# Changes to a minibinder against ribonuclease P protein component

The target was the ribonuclease P protein component from Actinomycetota.

Target sequence: MPVKPRTRAGSGRTLIGSSDISRVLREGSRRTGRVLVVYAFPSGRTTRAGYASPRSIGGAVARNRVRRLMREAWRAVQGSVREGFDVMIVGRPEVRGASLDEVATDLERLLEEAGVTA

Starting minibinder: NDLDRRSDKIIALANALAKYLAFFKNSEGIVSQIRSLYRLLIELEKEFKAVDKSGDESESEKRERKEEIIEIMVDLLEDMIDGFRELIERQ

Here is the predicted structure of the unmutated complex.
Amino acid sequence: MPVKPRTRAGSGRTLIGSSDISRVLREGSRRTGRVLVVYAFPSGRTTRAGYASPRSIGGAVARNRVRRLMREAWRAVQGSVREGFDVMIVGRPEVRGASLDEVATDLERLLEEAGVTA
Amino acid sequence: NDLDRRSDKIIALANALAKYLAFFKNSEGIVSQIRSLYRLLIELEKEFKAVDKSGDESESEKRERKEEIIEIMVDLLEDMIDGFRELIERQ
Repeated sequence: MPVKPRTRAGSGRTLIGSSDISRVLREGSRRTGRVLVVYAFPSGRTTRAGYASPRSIGGAVARNRVRRLMREAWRAVQGSVREGFDVMIVGRPEVRGASLDEVATDLERLLEEAGVTA
Repeated sequence: NDLDRRSDKIIALANALAKYLAFFKNSEGIVSQIRSLYRLLIELEKEFKAVDKSGDESESEKRERKEEIIEIMVDLLEDMIDGFRELIERQ
């Protein structure tokens, strides 16, 4: 589950449930980029994304900024995202100080390699 | 090692927080959300421990996967704490 605001204004398409995240981490493909790691599992349901930020970025404010950056990057590529996947996006320590362009470029490539995008 | 200690600390805090749910009515939607987060943390601890049993990964790859699971666990724990803050604010 991403940041708490998801209970107020978040998408209804966030990754939810213990077995779903556990299964993505256990059985999904794992691909490592420069600033991200992406796990993807063909769930057969509406595609959902979850986000986690590394503790090494700093406190809650910095980590929330990075999660927001990852969500913005996801939104930028959603037009080409195929249905039927559960996706977990984890920031690497290198994501600290990364621009939106850097995160989006990394995400786009990793999703393409995972077959999540057309 | 350090990752194992971090996992243990996260679970210990989650267990302590879960005990405080007894002070709130079960009909609250936030209570249900916090329970779901707690169950997920317990499941992720299982996945964390299972990484060590992978036969096809180097020790470096196992460590990286464990770190990634820890980061997800920390985020879920923070979500549990935020849920408790909201419960308390509604009092």

Nothing was measured in a lab: the structures and the effect of each change were computed by a predictive model.

## E71->D

With E71->D, in the binder's third helix, the modelled interface improved. Like glutamate, aspartate lay against target P54 and hydrogen bonded to the backbone of target R55. The shorter side chain may have suited this loop better, though the unchanged contacts did not show why. Elsewhere, binder I30 and R90 met target V3 and M1, respectively. This mutant became the working design.

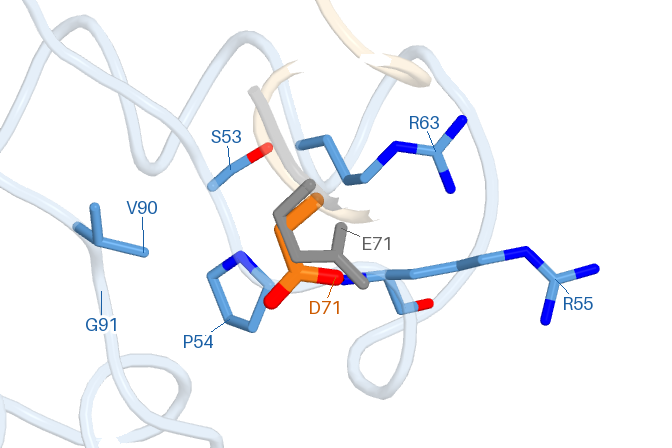
E71->D, with the old side chain gray, the new one orange and target residues, including P54 and R55, blue. The close-ups each come from a single predicted structure, whose polar contacts are dashed; the discussion ignores those that don't recur across predictions.

## R6->E

R6->E, in the first helix, made the modelled interaction stronger. The binder's arginine had sat close to target R55, positive beside positive, whereas glutamate formed a salt bridge with it. Binder E67 also paired with R55, and the contacts with target M1 and V3 disappeared. Turning repulsion into attraction was the likely benefit, and the change was kept.

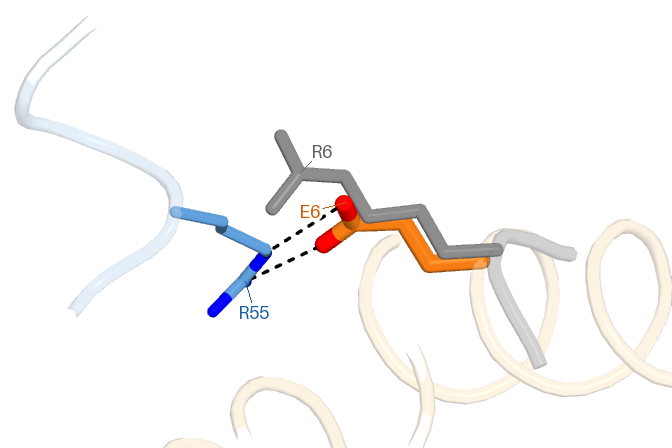
R6->E beside target R55.

## E47->V/E68->D/D75->T

Computed binding went up with E47->V/E68->D/D75->T. In the second helix, V47 still rested on target S22 and R26 but lost the salt bridge to R26. In the third, D68 kept the salt bridge to target R30 and the hydrogen bond to target Y39, and packed against Y39 instead of V37 and V90. T75 gave up salt bridges to target R63 and R67, while still touching A52 and R67 and hydrogen bonding to the S53 backbone.

Binder D79 now paired with target R67, binder E78 leaned on target R63, and binder R65 hydrogen bonded to the backbone of target L25. These gains may have offset the lost charge pairs, but no single change could be credited. All three entered the working design.

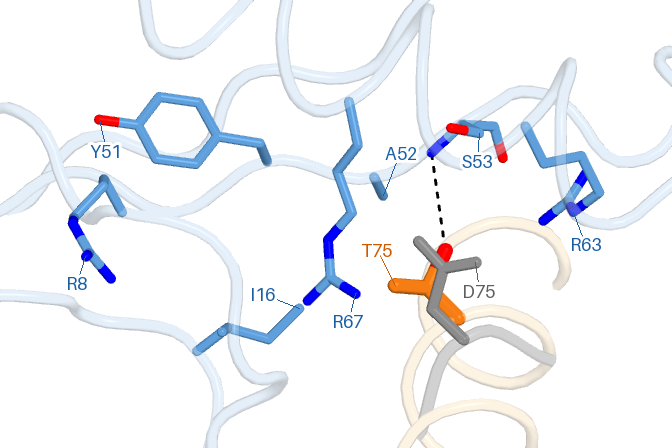
D75->T among target residues including A52, S53, R63 and R67.

## L76->R/E78->I/R90->L

The third-helix mutant L76->R/E78->I/R90->L ranked worse. R76 traded a hydrophobic contact with target I16 for a hydrogen bond to the target Y51 backbone. I78 still touched target R63 but could not form a salt bridge, and position 90 had no stable contact either way. Binder T75 also shifted from target R67 to a hydrogen bond with R63. Adding positive charge and removing an acid plausibly suited this arginine-rich surface poorly, though the effects could not be separated. The mutant was dropped.

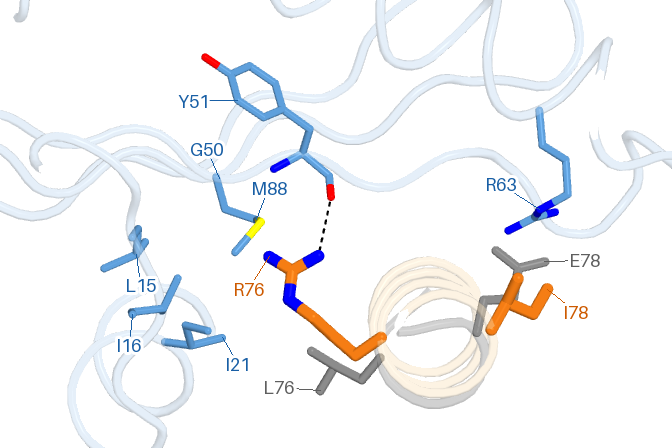
L76->R and E78->I near target I16, Y51 and R63.

## I69->L

I69->L left computed binding about level. In the third helix, isoleucine had only grazed target L25, and leucine settled against it. Binder L44 also reached L25, while binder R65 left target R30. The extra hydrophobic contact brought no net gain, so I69 stayed.

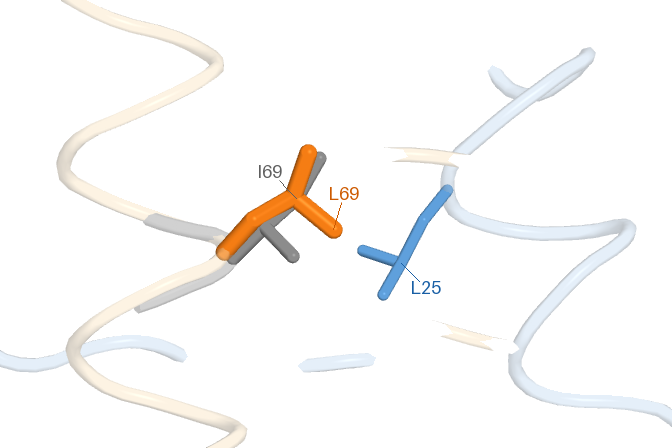
I69->L beside target L25.

## I30->L/L37->P/E67->A

The modelled interface deteriorated with I30->L/L37->P/E67->A. Position 30, in the second helix, had no lasting target contact with either residue. Further along, P37 lost leucine's faint touch on target G17. In the third helix, A67 skimmed target R55 as glutamate had, and binder E6 gained packing on that arginine. These small shifts explained little. Proline lacks the backbone NH that a helix needs, making it a reasonable but unproven suspect. None of the changes was kept.

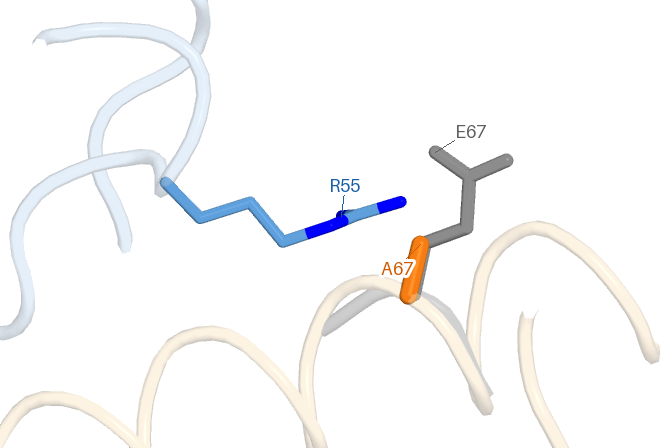
E67->A near target R55.

## L76->A

L76->A was predicted to be damaging. Leucine had reached from the third helix to target I16, whereas alanine held no consistent target contact. A lone methyl group may have been too little hydrophobic bulk at this spot, whether for the interface or for the binder's own packing. Leucine was retained.

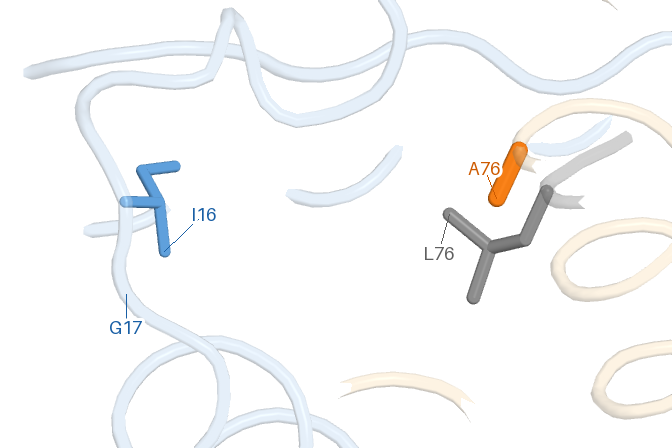
L76->A near target I16 and G17.

## I70->L

Swapping isomers in the third helix with I70->L made no clear difference to the ranking. Both side chains lay against target R55, suggesting that either aliphatic shape fitted there. Binder E67 gained a backbone hydrogen bond with R55 and binder D71 touched target V90, without evident benefit. The working design kept I70.

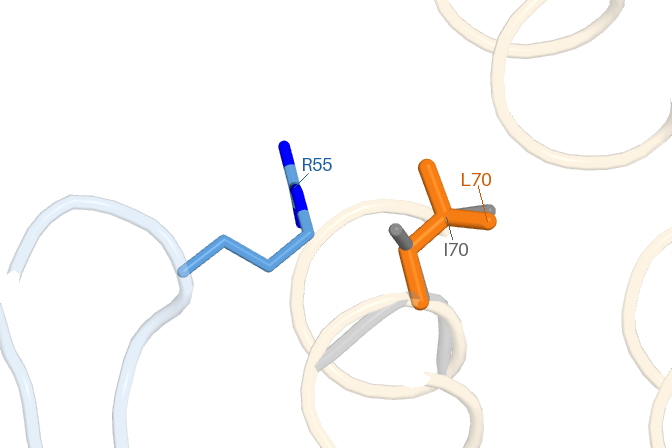
I70->L beside target R55.

## E28->D/E43->G/I72->V

E28->D/E43->G/I72->V was predicted to be tolerated. Position 28, in a binder loop, remained without a stable target contact. G43, in the second helix, only brushed target S22, where glutamate had packed. V72, in the third, kept target L25, A52 and M88 but no longer reached V90. Binder L44, R65 and I69 picked up target I21, Y39 and L25, respectively, possibly compensating, although R65 left target R30. The mutant was not adopted.

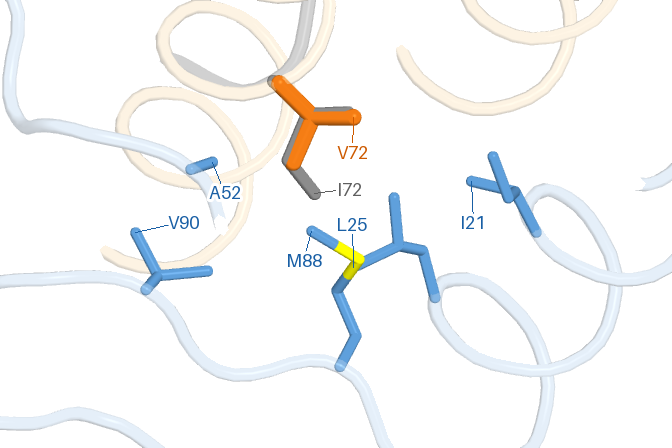
I72->V among target I21, L25, A52, M88 and V90.

## I72->V

On its own, I72->V ranked about the same as the working design. Valine, one carbon smaller, again lost target V90 while staying against L25, A52 and M88. This hydrophobic patch, where a target helix meets the strands, apparently did not need isoleucine's full reach. With nothing gained, I72 remained.

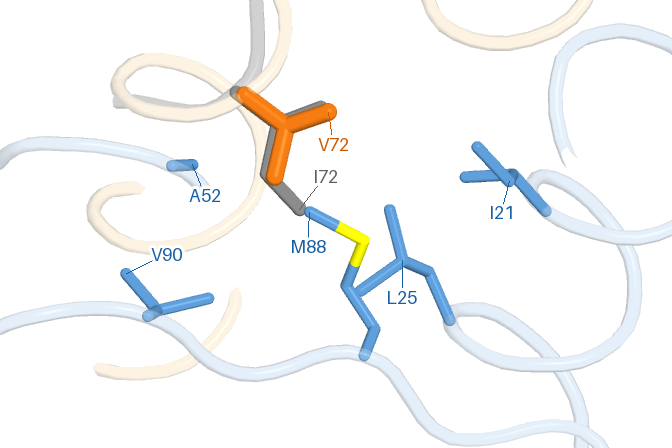
I72->V alone, with target I21, L25, A52, M88 and V90.

## Y20->G

Y20->G had no appreciable effect on the modelled interaction. Neither residue at this first-helix position made a persistent target contact, which probably explained why losing a whole aromatic ring mattered so little. That said little about the binder's own stability, since glycine tends to weaken helices. Tyrosine stayed.

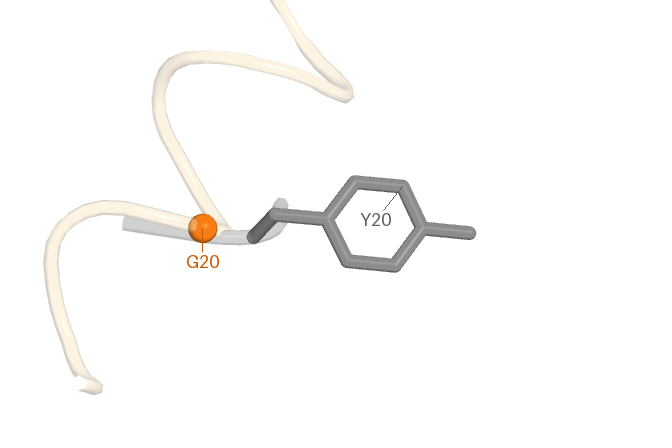
Y20->G, with no target residue close enough to be drawn.

## S36->E/A50->E/I72->V

Computed binding held steady with S36->E/A50->E/I72->V. Both new glutamates occupied second-helix positions that had lacked stable target contacts: E36 grazed target S18, and E50 formed a salt bridge with target R26. V72 retained only target L25 and M88. Binder V47 gained target L25, while binder R65 lost both its hydrogen bond to the L25 backbone and its contact with target R30. Gains and losses may have cancelled, and the mutant was set aside.

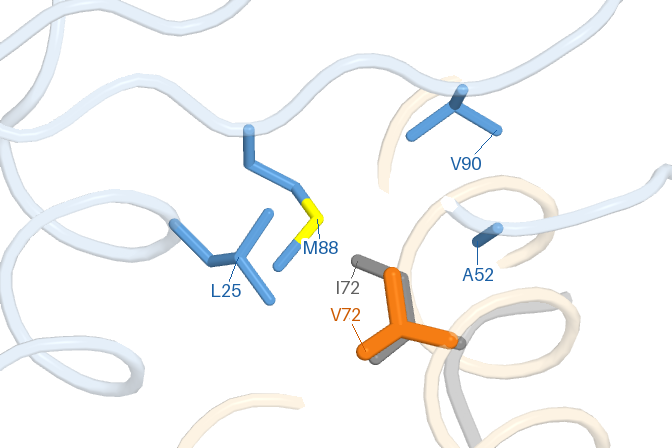
I72->V near target L25, A52, M88 and V90.

## A50->E

The ranking was essentially unmoved by A50->E alone. Glutamate again bridged to target R26, which alanine had not engaged. An exposed salt bridge competes with water and restricts flexible side chains, which may explain why this one added nothing. The working design kept A50.

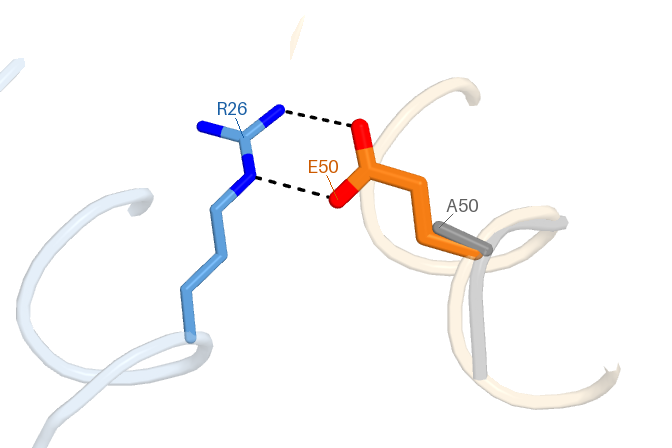
A50->E beside target R26.

## E86->W

E86->W, late in the third helix, was predicted to be neutral. Glutamate had made only glancing contact with target R6, whereas tryptophan spread across target P2, V3, K4 and P5. This N-terminal stretch may have been too mobile to offer a useful foothold. The change was not carried forward.

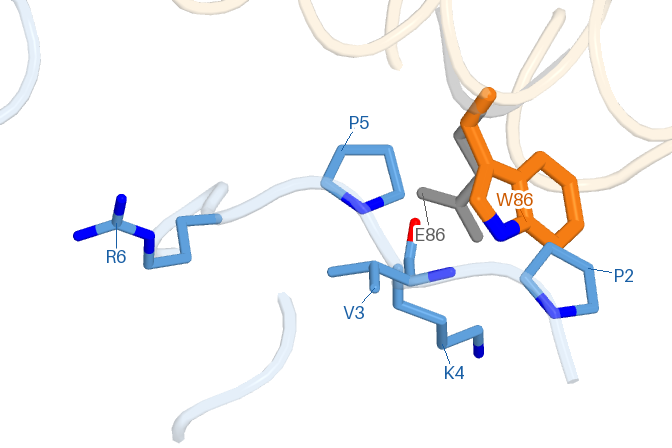
E86->W beside target P2, V3, K4, P5 and R6.

## D71->N

With D71->N, the modelled interaction became neither stronger nor weaker. Asparagine preserved the packing on target P54 and the hydrogen bond to the R55 backbone. The salt bridge that D71 by then made with R55 became a hydrogen bond. Since both short residues did similarly and glutamate had done worse, length seemed to matter more than charge here. D71 was retained.

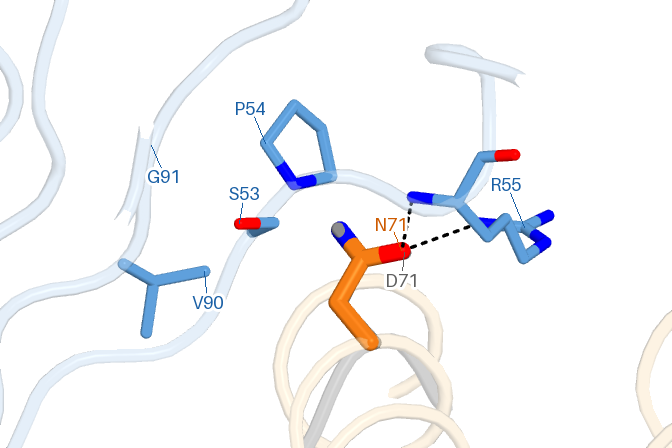
D71->N near target S53, P54 and R55.

## E43->Q

E43->Q ranked on a par with the working design. Glutamate had rested on target S22, while glutamine only skimmed S19 and S22 on that target helix. Together with the tolerated mutant containing G43, this suggested that neither charge nor close packing was essential at this position. E43 stayed.

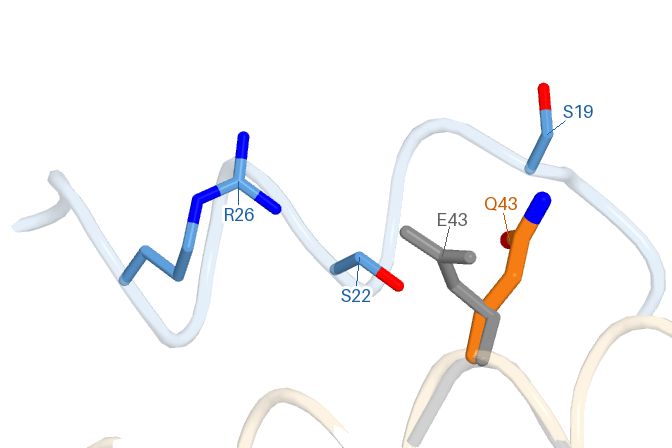
E43->Q near target S19, S22 and R26.

## L76->V

L76->V was predicted to be tolerated. Like alanine, valine had no steady hold on target I16, so losing that contact could not by itself explain alanine's poorer result. Valine's greater hydrophobic bulk may have been enough to support the local packing, but the contacts did not settle this. Leucine was kept.

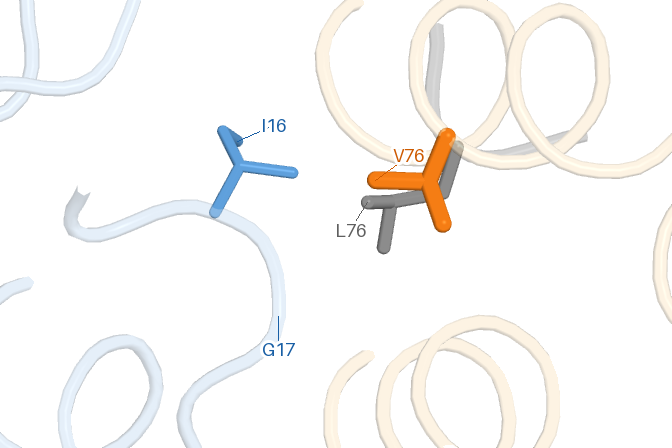
L76->V near target I16 and G17.

## E67->A

Computed binding barely moved with E67->A alone. Both residues only brushed target R55, so the acid appeared dispensable. This pointed to I30->L, L37->P or the combination as the source of that earlier triple mutant's decline. The working design was left as it was.

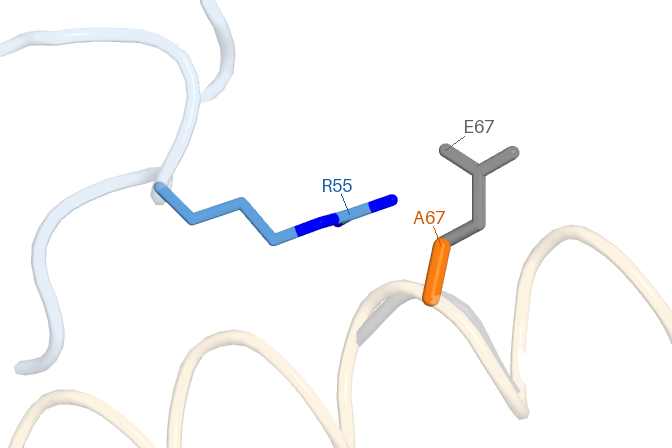
E67->A alone, near target R55.

## I70->W

The modelled interaction got weaker with I70->W. Tryptophan lay against target R55 just as isoleucine had, so the contacts gave no explanation. Because leucine had been tolerated, the large, rigid ring may simply have fitted poorly beside this loop. The change was discarded.

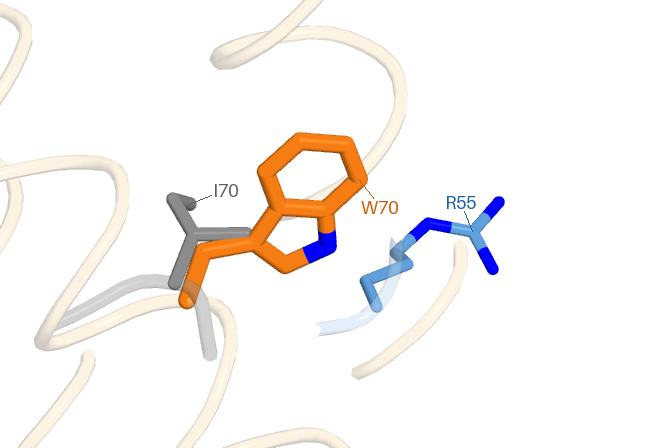
I70->W beside target R55.

## The final design and what the target wants

The best design carried R6->E/E47->V/E68->D/E71->D/D75->T. It ranked far better than the start, and its interface was predicted with confidence.

Final minibinder: NDLDRESDKIIALANALAKYLAFFKNSEGIVSQIRSLYRLLIELEKVFKAVDKSGDESESEKRERKEDIIDIMVTLLEDMIDGFRELIERQ

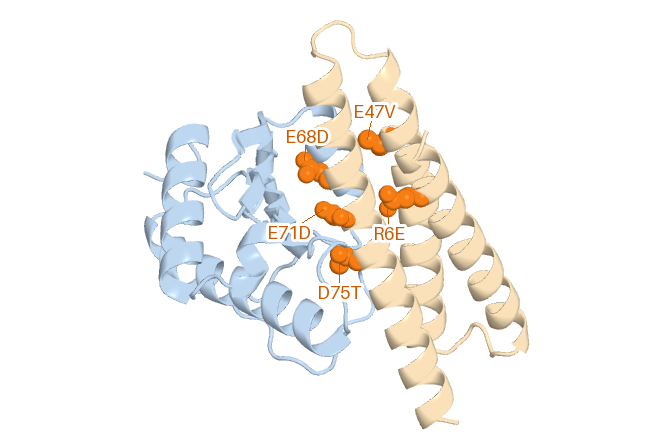
The final complex, with the target pale blue, the binder pale orange and the side chains that differ from the start as orange spheres.

The predictions favored a hydrophobic center surrounded by polar partners for the target's arginines. Binder I72 covered target L25, A52, M88 and V90, with valine an acceptable substitute. Binder L40 lay on target G17, S18 and I21, and binder L76 on target I16. Position 76 accepted leucine or valine, but alanine ranked worse.

At the target's R55 loop, the predictions favored an acid over arginine at binder position 6, a short polar residue (aspartate or asparagine) at 71, and isoleucine or leucine rather than tryptophan at 70. Elsewhere, binder E64 and D68 paired with target R30, binder E78 with target R63, and binder D79 with target R67. Binder R65 and T75 hydrogen bonded to the target backbone. V47, D68 and T75 were supported only as a group.

The results argued against positive charge near the target's arginines and, less firmly, against proline within the second helix. More contact was not automatically better: tighter packing at 69, a salt bridge from 50 and a large ring at 86 all left predicted binding about where it was.